Researcher: The target is an oxidoreductase from Brevundimonas sp.

Target sequence: MDCYFCIVSLPAESVADLCVIDAADDADALRTVQQMALDWPVLASLSLYRGERPVAVLTGDLRRAA

Starting minibinder: SFRIRIKELKKELEEAKSSSNKIILEPIINAIEKLLKKIESLEAEIKNASSSQRRRLQRMIDNKEAAIEALIEMFDDIIAEDN

Folding the sequences together gives this model.
Amino acid sequence: MDCYFCIVSLPAESVADLCVIDAADDADALRTVQQMALDWPVLASLSLYRGERPVAVLTGDLRRAA
Amino acid sequence: SFRIRIKELKKELEEAKSSSNKIILEPIINAIEKLLKKIESLEAEIKNASSSQRRRLQRMIDNKEAAIEALIEMFDDIIAEDN
């Protein structure tokens, strides 16, 4: 398990929160972030990092993945 | 100890005058505090844990300590860019 960070940005606030995620790999961390997005009714973006390495930036309507 | 580091980081946050830097620095401190609370709970658990559970709990602690160190480094990097 590795530690990942997720920076939560809202439309009204550039950084609303920073969450710590325990995940096995990048794909697992990304699935966790998508699940977390359900807790935020309005999002501008979710930025996922492994340490200082950027992994992904998720924007738009993350709760309607497909 | 991490509590001493948190106190230092809060001082640095209050001394930071850039509003854009404060926006990211405060959530970093909050995340560190959440991790430290989880570590303290795990340390309490490990004192009463069986041998089979102790290794698992220690790995959880080690992972969270590494996350705190990474967050402190991120904080320090942001402060350095402000200067």

Modeller: All structures and outcomes here are computed predictions, untested by experiment.

Researcher: What does L35V do in the binder's second helix?

Modeller: Computed binding goes down. Valine is shorter than leucine and less suited to a helix, but neither design has a reliable placement on the target, so contacts cannot explain the drop.

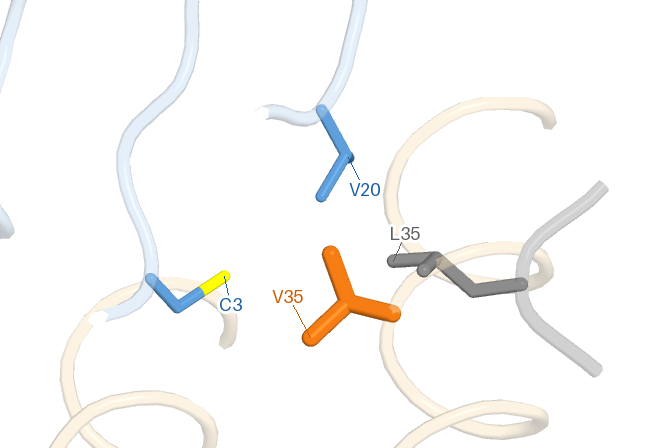
L35V near target C3 and V20, with the old side chain gray, the new one orange and target residues blue. Only one of the repeated predictions is pictured each time, with dashes for its possible hydrogen bonds; the description keeps to bonds found in a majority of the models.

Researcher: And K34A/L35I, again from the starting design?

Modeller: Predicted affinity decreases. The pair removes a positive charge and changes a side chain's branching in helix 2. The binding mode remains uncertain, and neither substitution can be blamed alone.

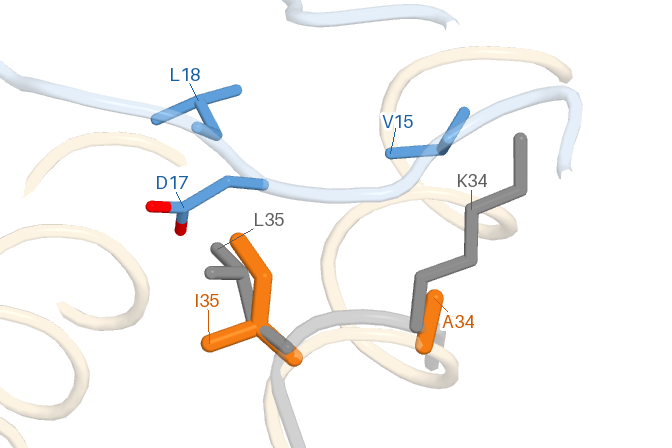
K34A/L35I with target V15, D17 and L18, the old binder laid onto the new pose.

Researcher: What about L35G/N63I?

Modeller: It is predicted to be harmful. Glycine may loosen helix 2, while isoleucine replaces a polar group in helix 3, but there is no dependable interface to interpret.

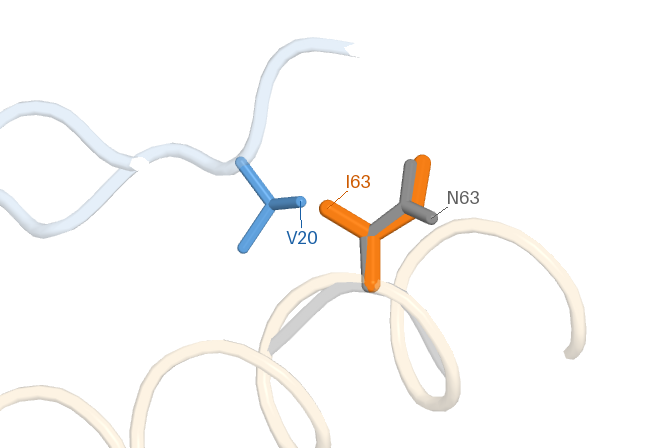
N63I with target V20, the old binder superimposed on the new pose.

Researcher: How does E73L fare in helix 3?

Modeller: Computed binding is about the same. Trading an acid for a hydrophobic side chain leaves the docking unresolved, and the starting design is retained.

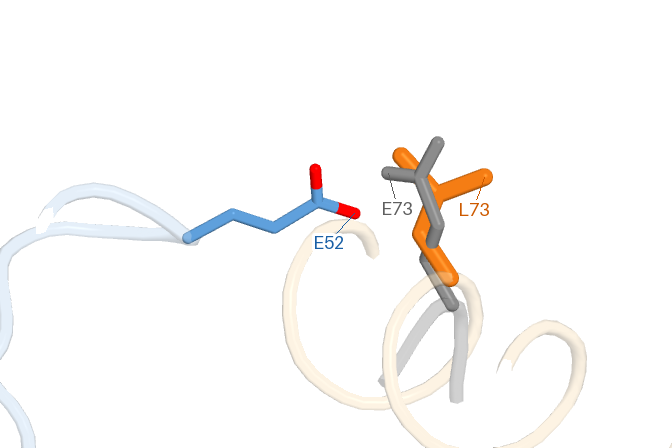
E73L with target E52.

Researcher: And K64F/D77E in that helix?

Modeller: Predicted affinity decreases. An aromatic ring replaces a positive charge and an acid grows longer, with no trustworthy contacts to show which matters.

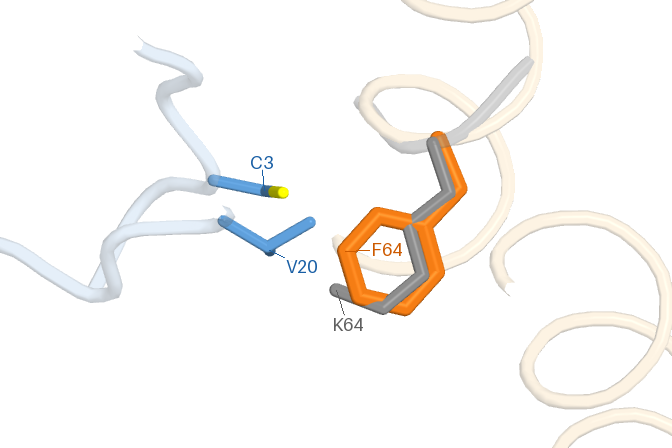
K64F with target C3 and V20, the old binder overlaid on the new pose.

Researcher: What happens with A67L?

Modeller: Computed binding goes down. This spot on helix 3 may have little room for leucine, though that is a guess while the placement is uncertain. The start remains the best design so far.

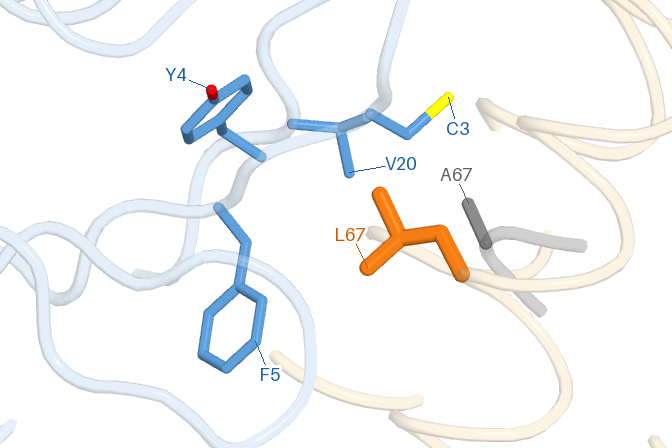
A67L with target C3, Y4, F5 and V20.

Researcher: What does P27L do in helix 2?

Modeller: Predicted affinity increases, making this the best design so far. The binder now has a credible position, with its L27 resting against target D17. Proline lacks the backbone NH needed for helical hydrogen bonding, so leucine may both regularize the helix and supply a contact surface.

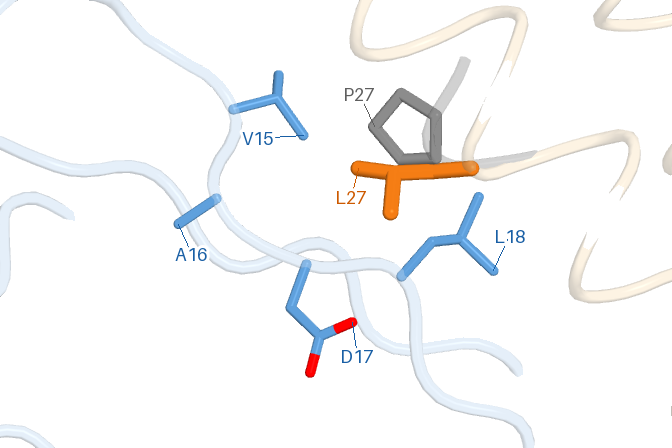
P27L with target V15, A16, D17 and L18.

Researcher: With L27 in place, what about A31L?

Modeller: Computed binding goes down sharply, so alanine stays. Binder A31, on helix 2, only grazes target L18 and V20, and with leucine the docking becomes unreliable. The helix probably lies too close to that target strand to admit a larger side chain.

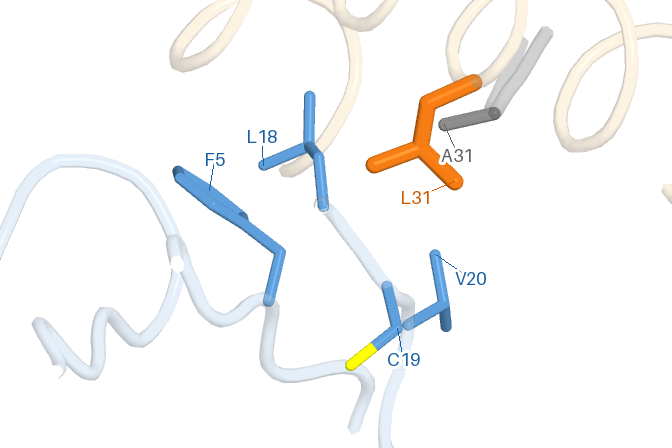
A31L with target F5, L18, C19 and V20.

Researcher: How does I24F/M60E turn out?

Modeller: The pair is predicted to be helpful and is carried forward. On helix 2, binder I24 touches target V15, whereas F24 reaches both V15 and I7. On helix 3, binder M60 has no persistent contact, while E60 brushes target M1. The ring's wider hydrophobic coverage is a plausible cause, but the two effects are not separated.

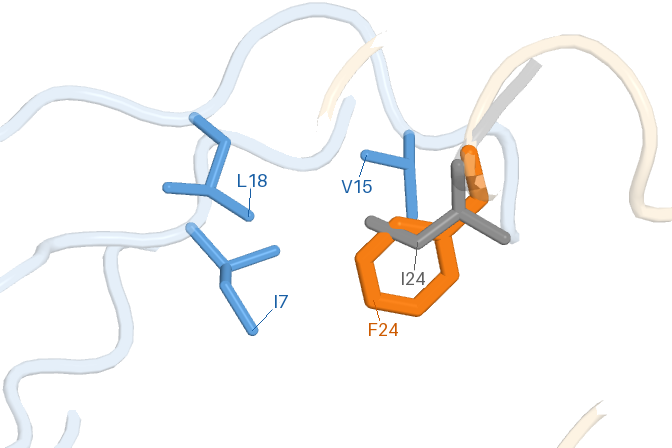
I24F with target I7, V15 and L18.

Researcher: And L71V in helix 3?

Modeller: Predicted affinity decreases, and leucine is kept. Both side chains lie against target F5 and L18, but the binder sits differently with valine. It may have to shift for the shorter side chain to reach the same hydrophobic patch.

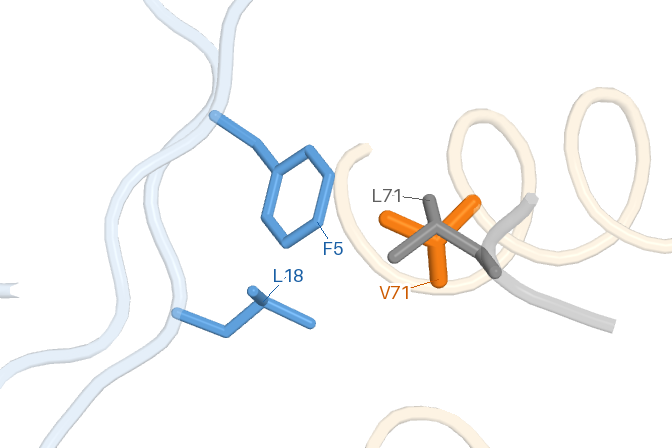
L71V with target F5 and L18.

Researcher: What comes of F24L/A31L?

Modeller: Computed binding goes down steeply, and the variant is dropped. Binder F24's contacts with target I7 and V15, and binder A31's light touch on target L18 and V20, give way to an uncertain placement. A31L alone already causes a large predicted loss, so it may suffice here; the effect of F24L is unknown.

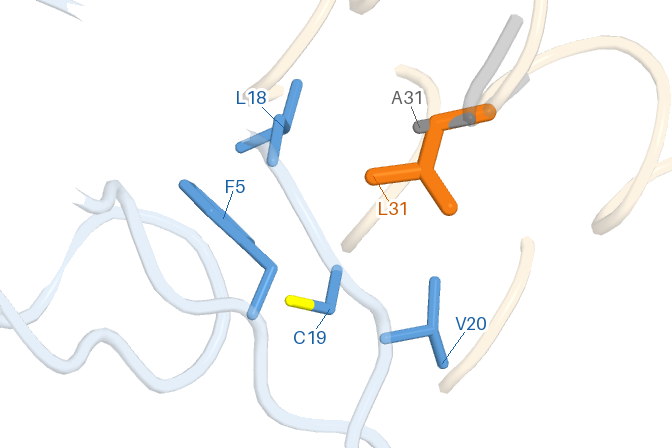
A31L with target F5, L18, C19 and V20.

Researcher: What about I23E/L27A/N48T/E60M?

Modeller: This set is predicted to be very harmful and is not kept. Beforehand, binder I23 skims target V15, binder L27 meets target D17, binder E60 grazes target M1, and binder N48 has no lasting partner. Afterward, no reliable arrangement remains. Losing hydrophobic surface at binder positions 23 and 27 could be responsible, but no substitution is isolated.

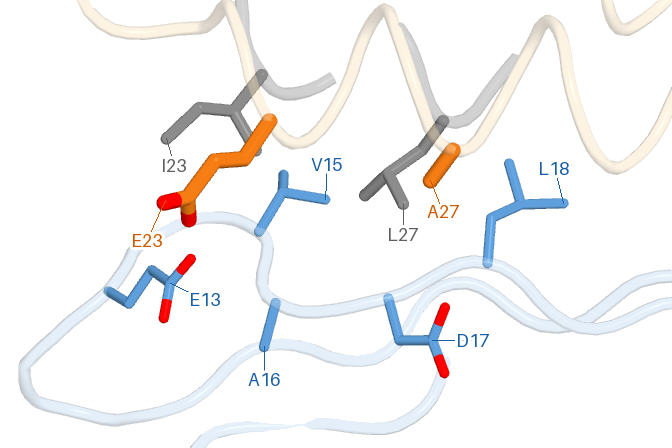
L27A and I23E with target E13, V15, A16, D17 and L18.

Researcher: And F24D/N63D?

Modeller: Predicted affinity decreases, so neither is retained. Binder D24 still touches target V15 but loses I7, and puts a charge by a hydrophobic patch. On helix 3, binder N63 hydrogen-bonds to target D2 and the M1 backbone. D63 instead bonds to the target's C3 backbone and forms a salt bridge with its R50, but sits near the like-charged target D2.

Elsewhere, binder A67 gains contact with target F5, while binder K64 and M74 lose target C3 and F5, respectively. Lost packing and repulsion may outweigh the gains, with each substitution's share unknown.

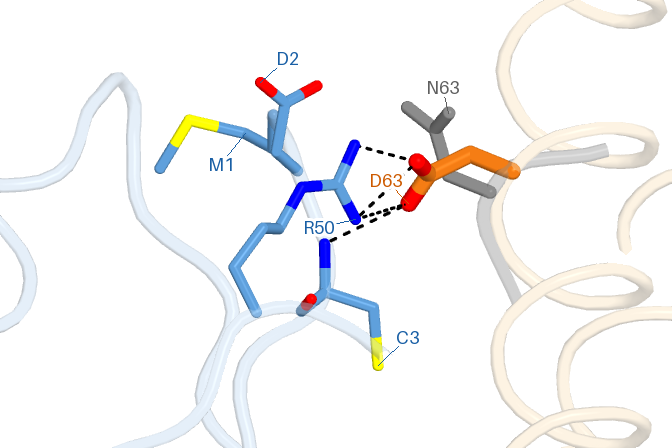
N63D with target M1, D2, C3 and R50.

Researcher: What does N63S do on its own?

Modeller: Computed binding goes up, and S63 joins the best design so far. Asparagine's hydrogen bonds to target M1 and D2 are exchanged for a bond to the target's C3 backbone. Serine's short, neutral hydroxyl may let the helix settle against that strand without repelling target D2.

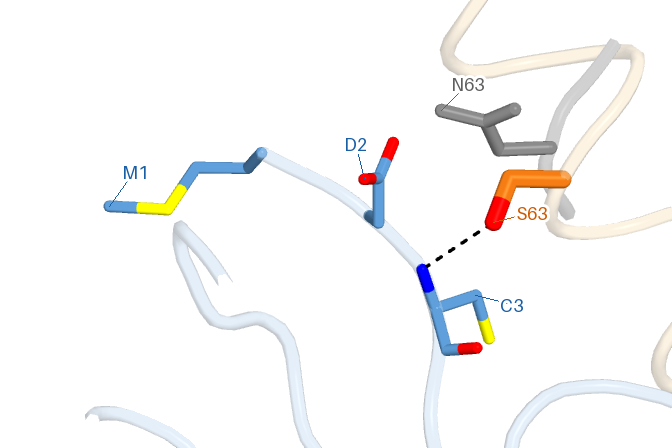
N63S with target M1, D2 and C3.

Researcher: And K64H, next door?

Modeller: It is predicted to be harmless, with no clear gain, so lysine stays. Both side chains contact target C3, but histidine loses lysine's salt bridge to target D22. That bridge may contribute little overall, as is common when water competes for the charges.

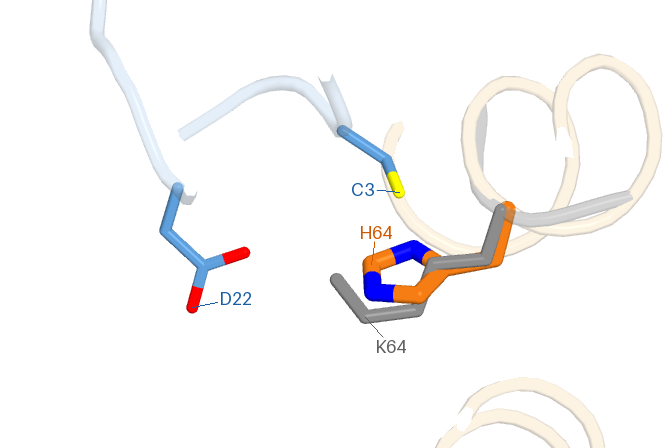
K64H with target C3 and D22.

Researcher: How does S63Y fare?

Modeller: Predicted affinity decreases, leaving serine in place. Tyrosine leans on target M1 and D2 but gives up the hydrogen bond to the target's C3 backbone, and binder A70 loses contact with target F5. The bulky ring may hold helix 3 away from the surface.

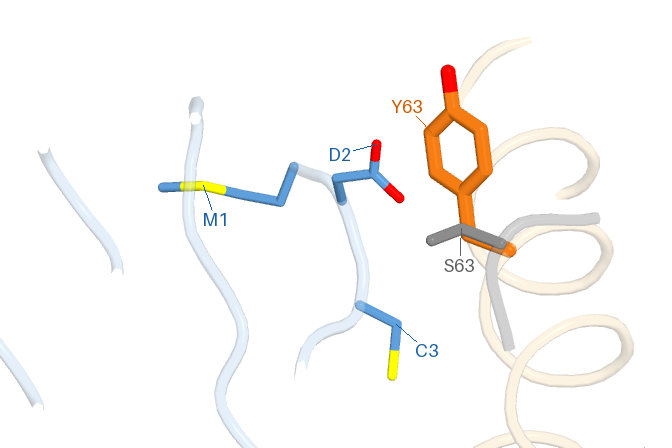
S63Y with target M1, D2 and C3.

Researcher: What about S20R/E26Q/L35I/K64H?

Modeller: Computed binding goes up, and all four are carried forward. Binder I35 keeps leucine's contact with target V20 and adds C3. Binder H64 stays against target C3 without the salt bridge to D22. Binder positions 20, in a loop, and 26, in helix 2, have no persistent target contact before or after. Meanwhile, binder K34 comes to rest on target V20, and binder E60 nestles against target M1 and hydrogen-bonds to its backbone.

This suggests a closer fit, but no substitution earns sole credit. K64H alone is neutral, and L35I also appears in the unfavorable K34A/L35I variant, so its value may depend on its neighbors.

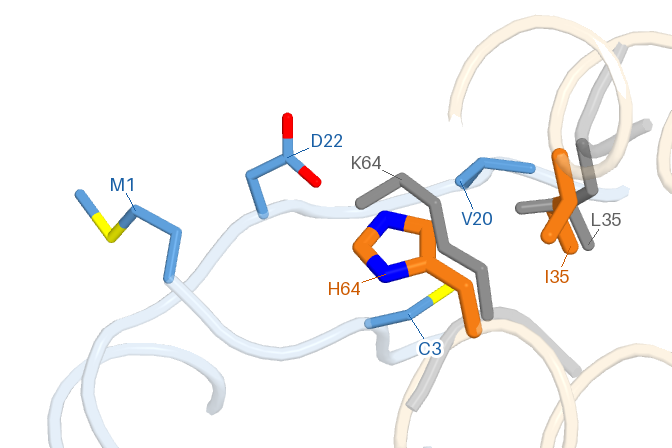
K64H and L35I with target M1, C3, V20 and D22.

Researcher: What does S51G do?

Modeller: Predicted affinity is essentially unchanged, and serine is retained. Neither residue at this helix 3 position steadily touches the target, which fits the lack of effect.

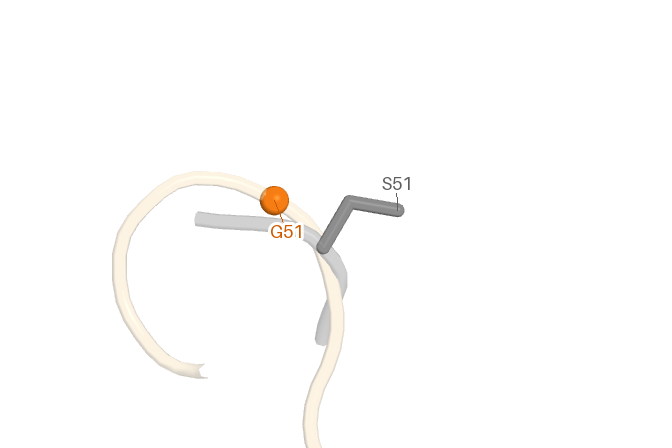
S51G, with no target residue close enough to be drawn.

Researcher: And I4A/F24E/Q58E/A67P?

Modeller: Computed binding goes down by a large margin, and the variant is discarded. Binder E24 keeps target V15 but loses I7. Binder P67 touches target C3 and F5 as alanine does, yet binder E60 and S63 lose their hydrogen bonds to the target backbone, while binder H64 gains a bond to target D22. Proline may distort helix 3, and glutamate probably suits the hydrophobic patch poorly. Binder positions 4, in helix 1, and 58, in helix 3, make no lasting target contact either way, though they could affect the fold. The causes cannot be separated.

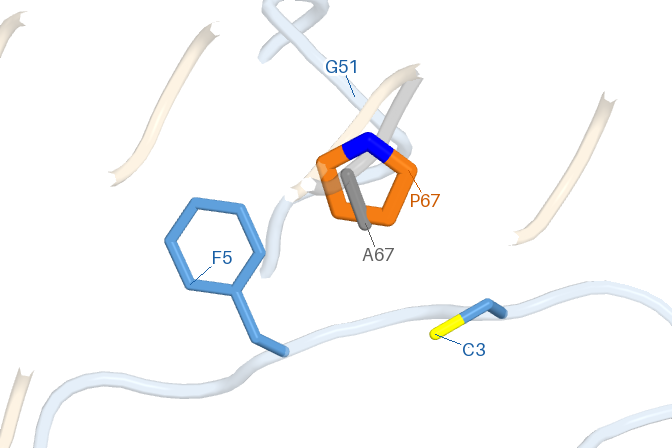
A67P with target C3, F5 and G51.

Researcher: Which design is best overall?

Modeller: The one carrying S20R/I24F/E26Q/P27L/L35I/M60E/N63S/K64H. Its predicted affinity is far above that of the start, and its interface is modelled with confidence.

Final sequence: SFRIRIKELKKELEEAKSSRNKIFLQLIINAIEKILKKIESLEAEIKNASSSQRRRLQREIDSHEAAIEALIEMFDDIIAEDN

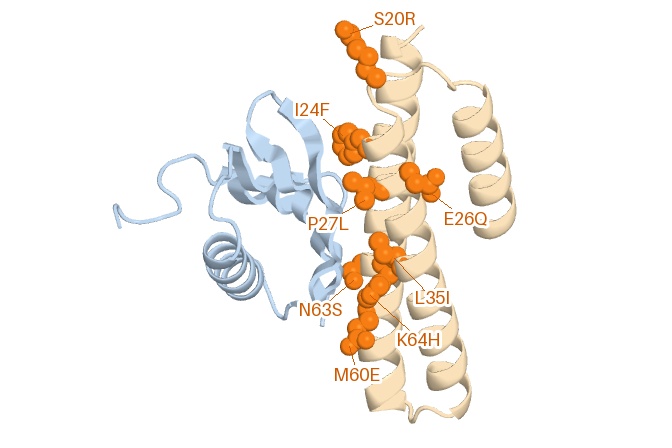
The whole final complex, with the target pale blue, the binder pale orange and side chains that differ from the start as orange spheres.

Researcher: What does this target want from a binder?

Modeller: The predictions favor two helices laying mostly hydrophobic side chains across the target's strands. On binder helix 2, that means aromatic F24 over target I7 and V15, leucine rather than proline at 27 against target D17, and K34 and I35 against target V20, with I35 also reaching target C3. On helix 3, binder L71 covers target F5 and L18, and binder M74 covers target F5 and I7. The binder's small A67 and A70 lie against target F5, and its H64 against target C3.

The favored polar contacts go to the target's backbone, from binder E60 to target M1 and from the small, neutral binder S63 to target C3. A salt bridge to target D22 appears dispensable. Binder E73 remains near the like-charged target E52, though its only replacement, in the uncertainly placed starting design, changes little.

In the binder, the predictions argue against extra bulk at 31, 63 and 67, and against shortening L71 to valine. Acids at 24 or 63 and proline at 67 also look best avoided, although that evidence comes only from combined substitutions.